# Nanobody variants against a DUF1922 domain-containing protein

Target, a DUF1922 domain-containing protein from the TACK group: MEKVFGYVRNMQSYVVIKCPKCKGFLIAETNQKTKICPYCGVRITVNKAEKLAYADNVNEALTILKFLKMKRAEEKRQSH

Starting nanobody, numbered sequentially along the chain: QVQLQESGGGLVQAGGSLRLSCAASGTSLSDSLSGWYRQAPGKERELVASIFNEDSIEYADSVKGRFTISRDNAKNTVYLQMNSLKPEDTAVYYCAVAAEPPGSPGFVSMYWGQGTQVTVSS

A model of the two together, with the target as the first chain:
């Protein structure tokens, strides 16, 4: 949360990205330079990663992450 | 343009019931993760309930057994039935939707309603 002239705003502090190696969905801070993929361990350069969403706080980012995982699971079921 | 409009809030005595509605326009809820969040004064906004489909429903522990989320895809509306209300349920309740906006495939946005006040008196 960032303060500006006496009031606080949440401004896209988080980004949801796709791991370039394993394609898993994960959350990073928007200004973070690198993040270790929690699934496969590869080091990800955040500003070069495929970005799927921005969020103002971690709870929004987690909701978006859940949505992406559910959509992927639904797509796999429909392919069978 | 995605818009969410909440209704159904109000003042109710402890033990009472309210039903919140959230009508969506500009996106189809059938392809979304939709739900309800609440924020009490001085507290952070917290998830109350979410629904992706009938097999993918989540509730906060504090509301399990008392609240029921549902969705009417034909009316593009998500509901929250709140039973056995307690004073600690007092908050502004927000409808929220995670969905891909029209014209931006592969990108997900979070949309919020304006909020509806729920006040539970003891």
């Amino acid at each position: 949360m960032e303060k500006v002239f006496g009031y606080v705003r949440n401004m896209q502090s988080y980004v949801v990205i796709k791991c370039p190696k394993c394609k898993g969905f994960l959350i990073a801070e928007t200004n973070q330079k690198t993040k270790i993929c929690p699934y496969c361990g590869v080091r990800i350069t955040v500003n070069k990663a495929e970005k799927l969403a921005y969020a103002d706080n971690v709870n929004e980012a987690l909701t978006i992450l859940k949505f992406l995982k559910m959509k992927r699971a639904e797509e796999k079921r429909q392919s069978h | 343009q995605v818009q969410l409009q909440e209704s159904g809030g109000g003042l109710v005595q402890a033990g009472g019931s309210l039903r919140l509605s959230c009508a969506a326009s500009g996106t189809s809820l059938s392809d979304s993760l939709s739900g309800w969040y609440r924020q009490a004064p001085g507290k952070e906004r917290e998830l109350v309930a979410s629904i992706f489909n009938e097999d993918s429903i989540e509730y906060a522990d504090s509301v399990k057994g008392r609240f029921t989320i549902s969705r009417d895809n034909a009316k593009n509306t998500v509901y929250l039935q709140m039973n056995s209300l307690k004073p600690e349920d007092t908050a502004v309740y927000y409808c929220a939707v995670a969905a891909e906006p029209p014209g931006s495939p592969g990108f997900v946005s979070m949309y919020w309603g304006q909020g509806t006040q729920v006040t539970v008196s003891s």

All structures described here, and every gain, loss or lack of change in binding, were estimated by computation rather than measured.

## 1. Ala98→Val

Replacing Ala98 with valine in the binder's CDR3 greatly improved predicted binding. Alanine had touched only target Phe67, whereas valine reached Ile64 as well. Its two extra methyl groups probably filled space between these hydrophobic side chains, outweighing a few losses elsewhere, including the hydrogen bond from binder Tyr37 to target Thr63. This variant became the parent, the design on which further replacements were made.

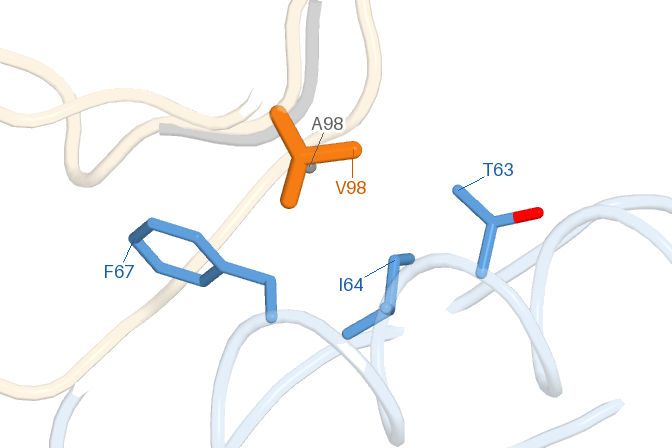
Ala98→Val, with the old side chain in gray, the new one in orange, and target Thr63, Ile64 and Phe67 in blue. Each close-up shows one of several predicted models, with close polar atoms joined by dashes; some don't hold up in repeat predictions, and the text doesn't count them.

## 2. Leu33→Gly/Val98→His/Gly106→Leu/Phe107→Ile

Together, these replacements sharply reduced predicted binding. The complex could not be modelled reliably, so the new contacts were unknown. In the parent, Leu33 and Val98 had both rested against target Phe67, and binder Phe107 had covered target Lys51 through Tyr54. Disturbing both patches at once may have been too much.

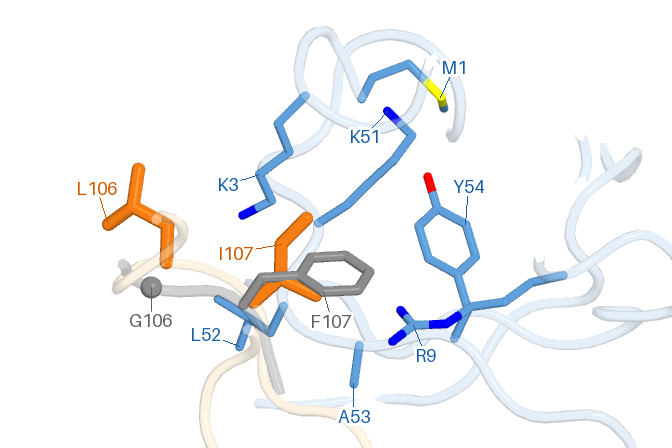
Phe107→Ile and Gly106→Leu, shown with target residues including Lys51, Leu52, Ala53 and Tyr54.

## 3. Val108→Ala

Shortening binder Val108 to alanine left predicted binding essentially unchanged, and the parent was kept. Alanine lost contact with target Ile64 but still touched Phe67 and retained the backbone hydrogen bond to target Leu52. Such a bond uses no side-chain atoms, which may explain the tolerance.

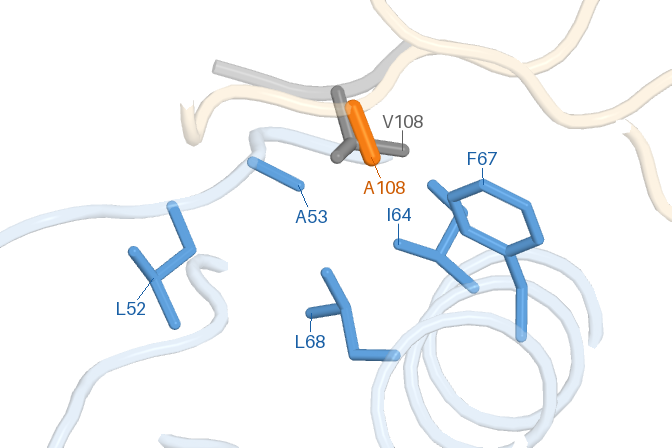
Val108→Ala with target Leu52, Ile64, Phe67 and Leu68.

## 4. Ser32→Ala/Ser56→Val/Val98→Leu/Phe107→Tyr

Predicted binding was greatly reduced in this variant. Binder Tyr107 kept target Leu52 and Ala53 but lost Lys51 and Tyr54, while the larger binder Leu98 additionally reached target Thr63. Binder positions 32 and 56 stayed peripheral, and framework Trp112 lost its hydrogen bond to target Glu60. The added hydroxyl at 107 or the bulk at 98 may have upset the fit, but neither was tested alone.

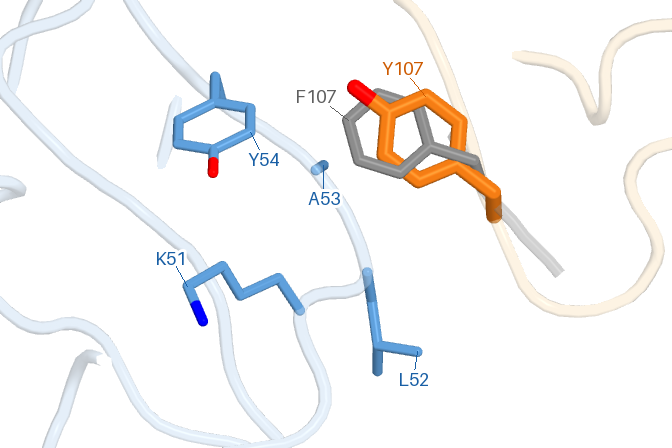
Phe107→Tyr with target Lys51, Leu52, Ala53 and Tyr54.

## 5. Leu33→Asn/Ser56→Val/Glu58→Tyr/Phe107→Pro

This combination strongly reduced predicted binding. Binder Glu58 had formed a salt bridge with target Lys66, and the uncharged tyrosine found no lasting partner. Binder Asn33 put a polar amide against target Phe67, and binder Pro107 no longer reached target Lys51. The nanobody also shifted on the target, and its Val108 came away from target Ile64 and Phe67.

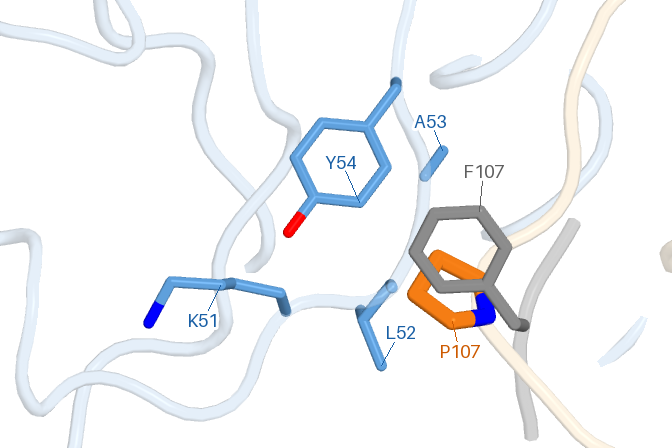
Phe107→Pro beside target Lys51 through Tyr54.

## 6. Asp31→Arg/Ser32→Asp/Leu33→Val/Phe107→His

With these replacements, predicted binding was again much reduced. The three CDR1 positions kept roughly their previous contacts. Binder His107, however, only grazed target Leu52, where phenylalanine had lain along the whole stretch from Lys51 to Tyr54. A smaller, more polar ring plausibly suited that surface poorly, although binder Phe52 also lost its contact with target Phe67.

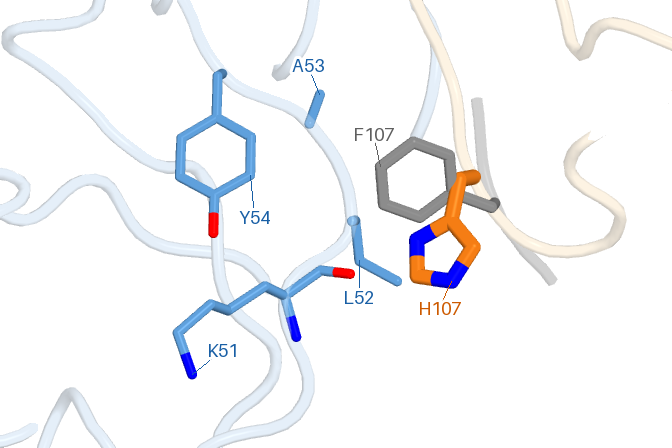
Phe107→His with target Lys51, Leu52, Ala53 and Tyr54.

## 7. Phe52→Tyr

Exchanging Phe52 for tyrosine in CDR2 made no appreciable difference to predicted binding. The ring still lay against target Phe67, Met70 and Glu74, and it gained a hydrogen bond to Glu74 while losing contact with Lys71. The trade appeared to be even, and the parent was retained.

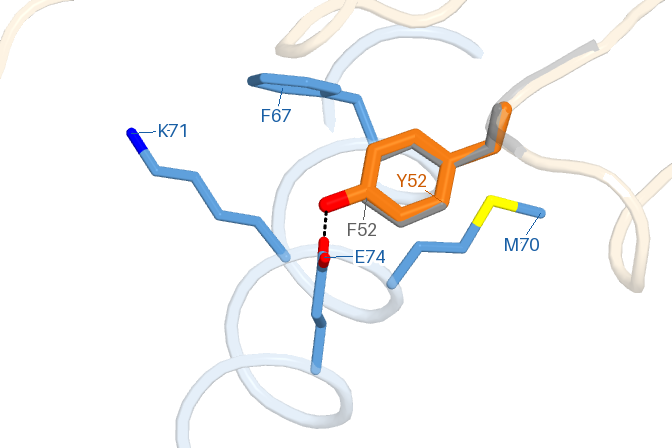
Phe52→Tyr with target Phe67, Met70, Lys71 and Glu74.

## 8. Phe52→Ser/Glu58→Arg/Phe107→Leu/Met110→Tyr

A large reduction in predicted binding followed these replacements. Of the aromatic ring's former partners, binder Ser52 kept only target Met70. Binder Arg58 placed a positive charge near target Lys66, turning a salt bridge into a likely repulsion. In CDR3, Leu107 covered less of the target than phenylalanine had, while Tyr110 kept methionine's contacts. New polar contacts from CDR2 to target Glu74 and Arg77 evidently did not compensate.

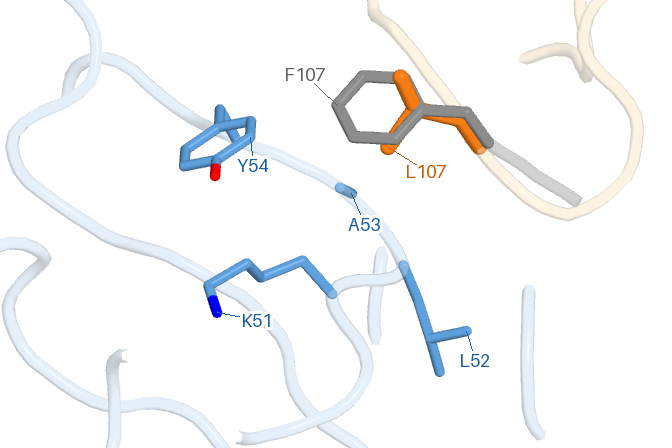
Phe107→Leu beside target Lys51 through Tyr54.

## 9. Phe52→Tyr/Pro101→Val/Gly103→Ser/Val108→Ala

This combination improved predicted binding and became the new parent. Binder Tyr52 again hydrogen-bonded to target Glu74, binder Ala108 kept the backbone bond to target Leu52, and binder Leu33 regained contact with target Lys66. CDR3 positions 101 and 103 had no persistent target contact before or after.

Because the replacements at 52 and 108 had each been neutral alone, the contacts did not readily explain the gain. A change in CDR3 shape or flexibility was one possibility, and a joint effect of the replacements was another.

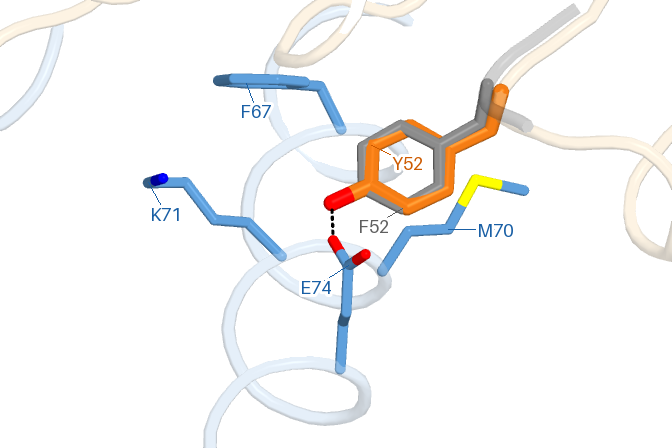
Phe52→Tyr among target Phe67, Met70, Lys71 and Glu74.

## 10. Leu33→Gly/Tyr52→Phe/Asn53→Arg/Ser109→Asn

Relative to the new parent, predicted binding was greatly reduced. Glycine at binder position 33 gave up nearly all of leucine's packing against target Lys66 and Phe67, and binder Phe52 could not hydrogen-bond to target Glu74. Binder Arg53 formed a salt bridge with that glutamate but sat near the positive target Lys71. Since phenylalanine had served as well as tyrosine in variant 7, the missing leucine was a likelier cause than the missing hydroxyl.

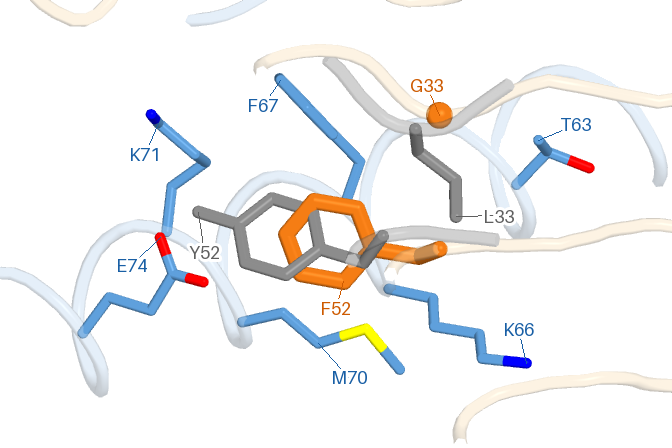
Tyr52→Phe and Leu33→Gly with target Lys66, Phe67, Met70, Lys71 and Glu74.

## 11. Leu33→Val/Tyr52→Met/Val98→Met/Met110→His

These replacements severely reduced predicted binding. No dependable bound arrangement emerged, so only the parent's contacts offered clues. Its Leu33, Tyr52 and Val98 had all touched target Phe67, and its Met110 had lain across target Glu60, Thr63 and Ile64. Much of the hydrophobic contact surface had thus been reshaped at once.

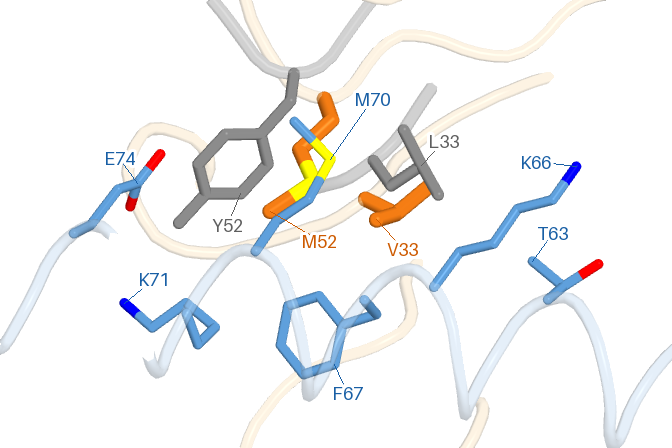
Tyr52→Met and Leu33→Val with target Lys66, Phe67, Met70 and Glu74.

## 12. Ser56→Asn

Predicted binding stayed about the same when binder Ser56 became asparagine, and the replacement was not kept. Serine had only brushed target Met70, whereas asparagine packed against it. A polar amide probably gained little from meeting a nonpolar side chain.

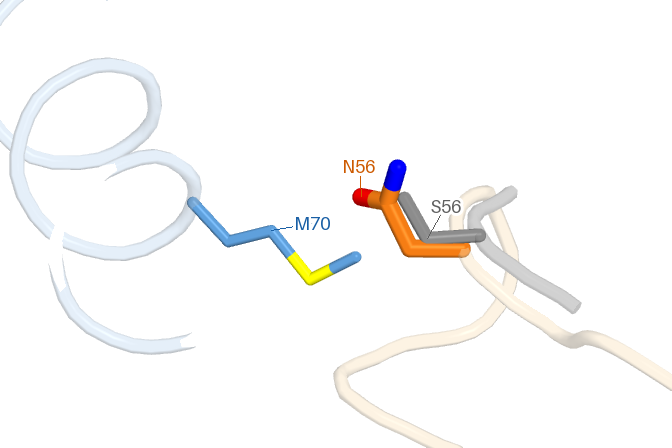
Ser56→Asn beside target Met70.

## 13. Leu33→Trp/Tyr52→Glu/Asn53→Leu/Val98→Thr

In this variant, predicted binding was sharply reduced. Binder Trp33 touched target Thr63 instead of Lys66 and Phe67. Binder Glu52 formed a salt bridge with target Lys66 but lost Phe67 and Glu74. Binder Thr98 kept valine's contacts, though with a hydroxyl in a hydrophobic setting. New packing by binder Leu53 on target Phe67, Met70 and Lys71 apparently could not replace the original fit.

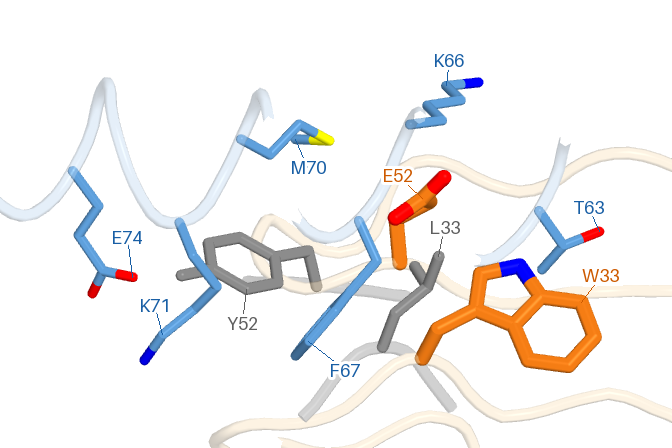
Tyr52→Glu and Leu33→Trp with target Thr63, Lys66, Phe67, Met70 and Glu74.

## 14. Ser32→Val/Tyr52→Asp/Ser56→Ile/Glu100→Arg

This set of replacements reduced predicted binding. The short, charged binder Asp52 touched only target Met70, and binder Ile56 made no lasting contact. Binder Arg100 left target Lys71 to pack against Phe67 and form a salt bridge with Glu75. These gains, along with a salt bridge from binder Glu54 to target Arg77, may have softened the loss of the tyrosine ring.

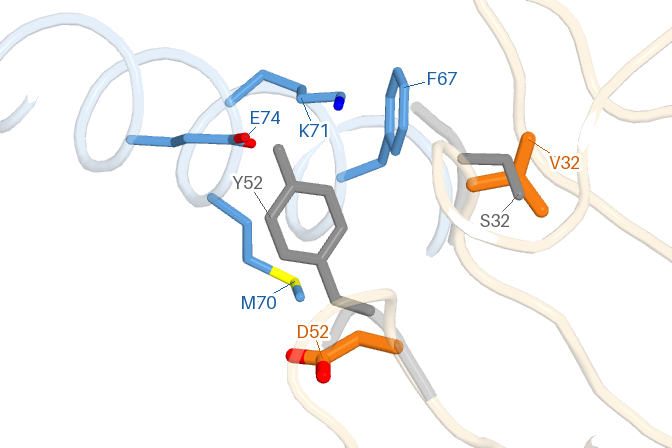
Tyr52→Asp and Ser32→Val with target Phe67, Met70, Lys71 and Glu74.

## 15. Tyr52→Val

On its own, replacing binder Tyr52 with valine greatly reduced predicted binding. Valine kept target Met70 but reached neither Phe67 nor Glu74, and binder Trp112 lost its hydrogen bond to target Glu60. This single replacement isolated the importance of position 52. Hydrophobicity alone seemed insufficient there, and the reach and flat face shared by phenylalanine and tyrosine probably mattered.

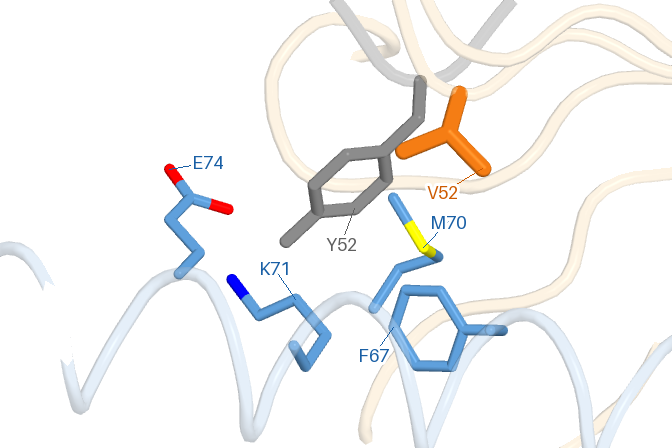
Tyr52→Val with target Phe67, Met70, Lys71 and Glu74.

## 16. Asp55→Arg

Reversing the charge at binder position 55 left predicted binding effectively unchanged, so the parent stood. Aspartate had made no stable target contact, whereas arginine formed a salt bridge with target Glu74. It also lay against the like-charged target Arg77, and binder Tyr52 lost its hydrogen bond to Glu74. These effects may have cancelled.

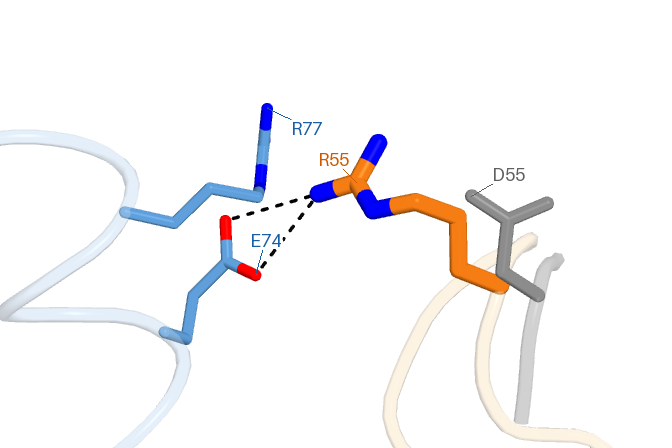
Asp55→Arg with target Glu74 and Arg77.

## 17. Met110→Leu

Leucine in place of binder Met110 had little effect on predicted binding and was not adopted. It kept target Glu60 and Ile64 but lost Thr63, which binder Val98 picked up. A nonpolar side chain of similar size appeared to be adequate here.

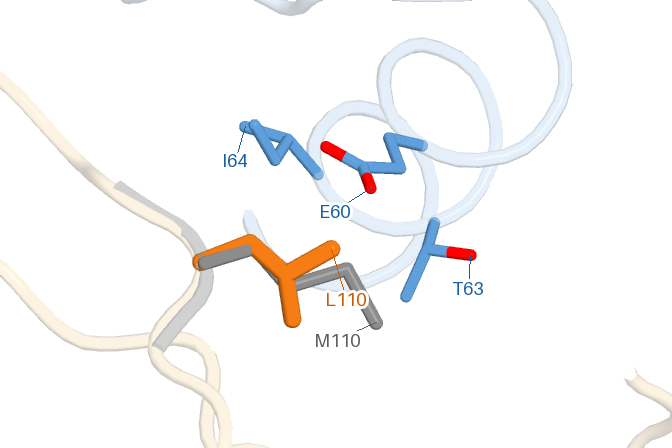
Met110→Leu with target Glu60, Thr63 and Ile64.

## The final design and what the target favored

Variant 9 was the best design overall. It carried Phe52→Tyr/Ala98→Val/Pro101→Val/Gly103→Ser/Val108→Ala, and its predicted binding was greatly improved over that of the starting nanobody.

Final sequence: QVQLQESGGGLVQAGGSLRLSCAASGTSLSDSLSGWYRQAPGKERELVASIYNEDSIEYADSVKGRFTISRDNAKNTVYLQMNSLKPEDTAVYYCAVVAEVPSSPGFASMYWGQGTQVTVSS

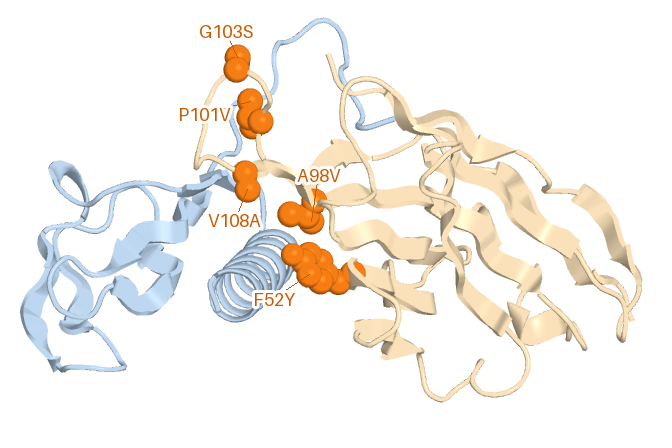
The final complex, with the target in pale blue, the binder in pale orange and side chains that differ from the start as orange spheres.

The predictions favored close hydrophobic packing on the target helix around Ile64, Phe67 and Met70. The firmest evidence supported valine over alanine at binder position 98 and an aromatic ring, phenylalanine or tyrosine, at 52. Binder position 108 accepted valine or alanine while its backbone bonded to target Leu52, and position 110 accepted methionine or leucine.

They also favored keeping binder Leu33 against target Phe67, binder Phe107 against the target strand at Leu52, and binder Glu58 opposite target Lys66. Every variant altering these had much reduced predicted binding, although none altered them singly. Binder Trp112, hydrogen-bonded to target Glu60, was never replaced.

Extra contacts from binder positions 55 and 56 brought no predicted benefit. The changes to avoid were small or charged side chains at binder position 52 and, less certainly, a positive charge facing target Lys66 or simultaneous changes to several of the side chains that packed on target Phe67 and the strand.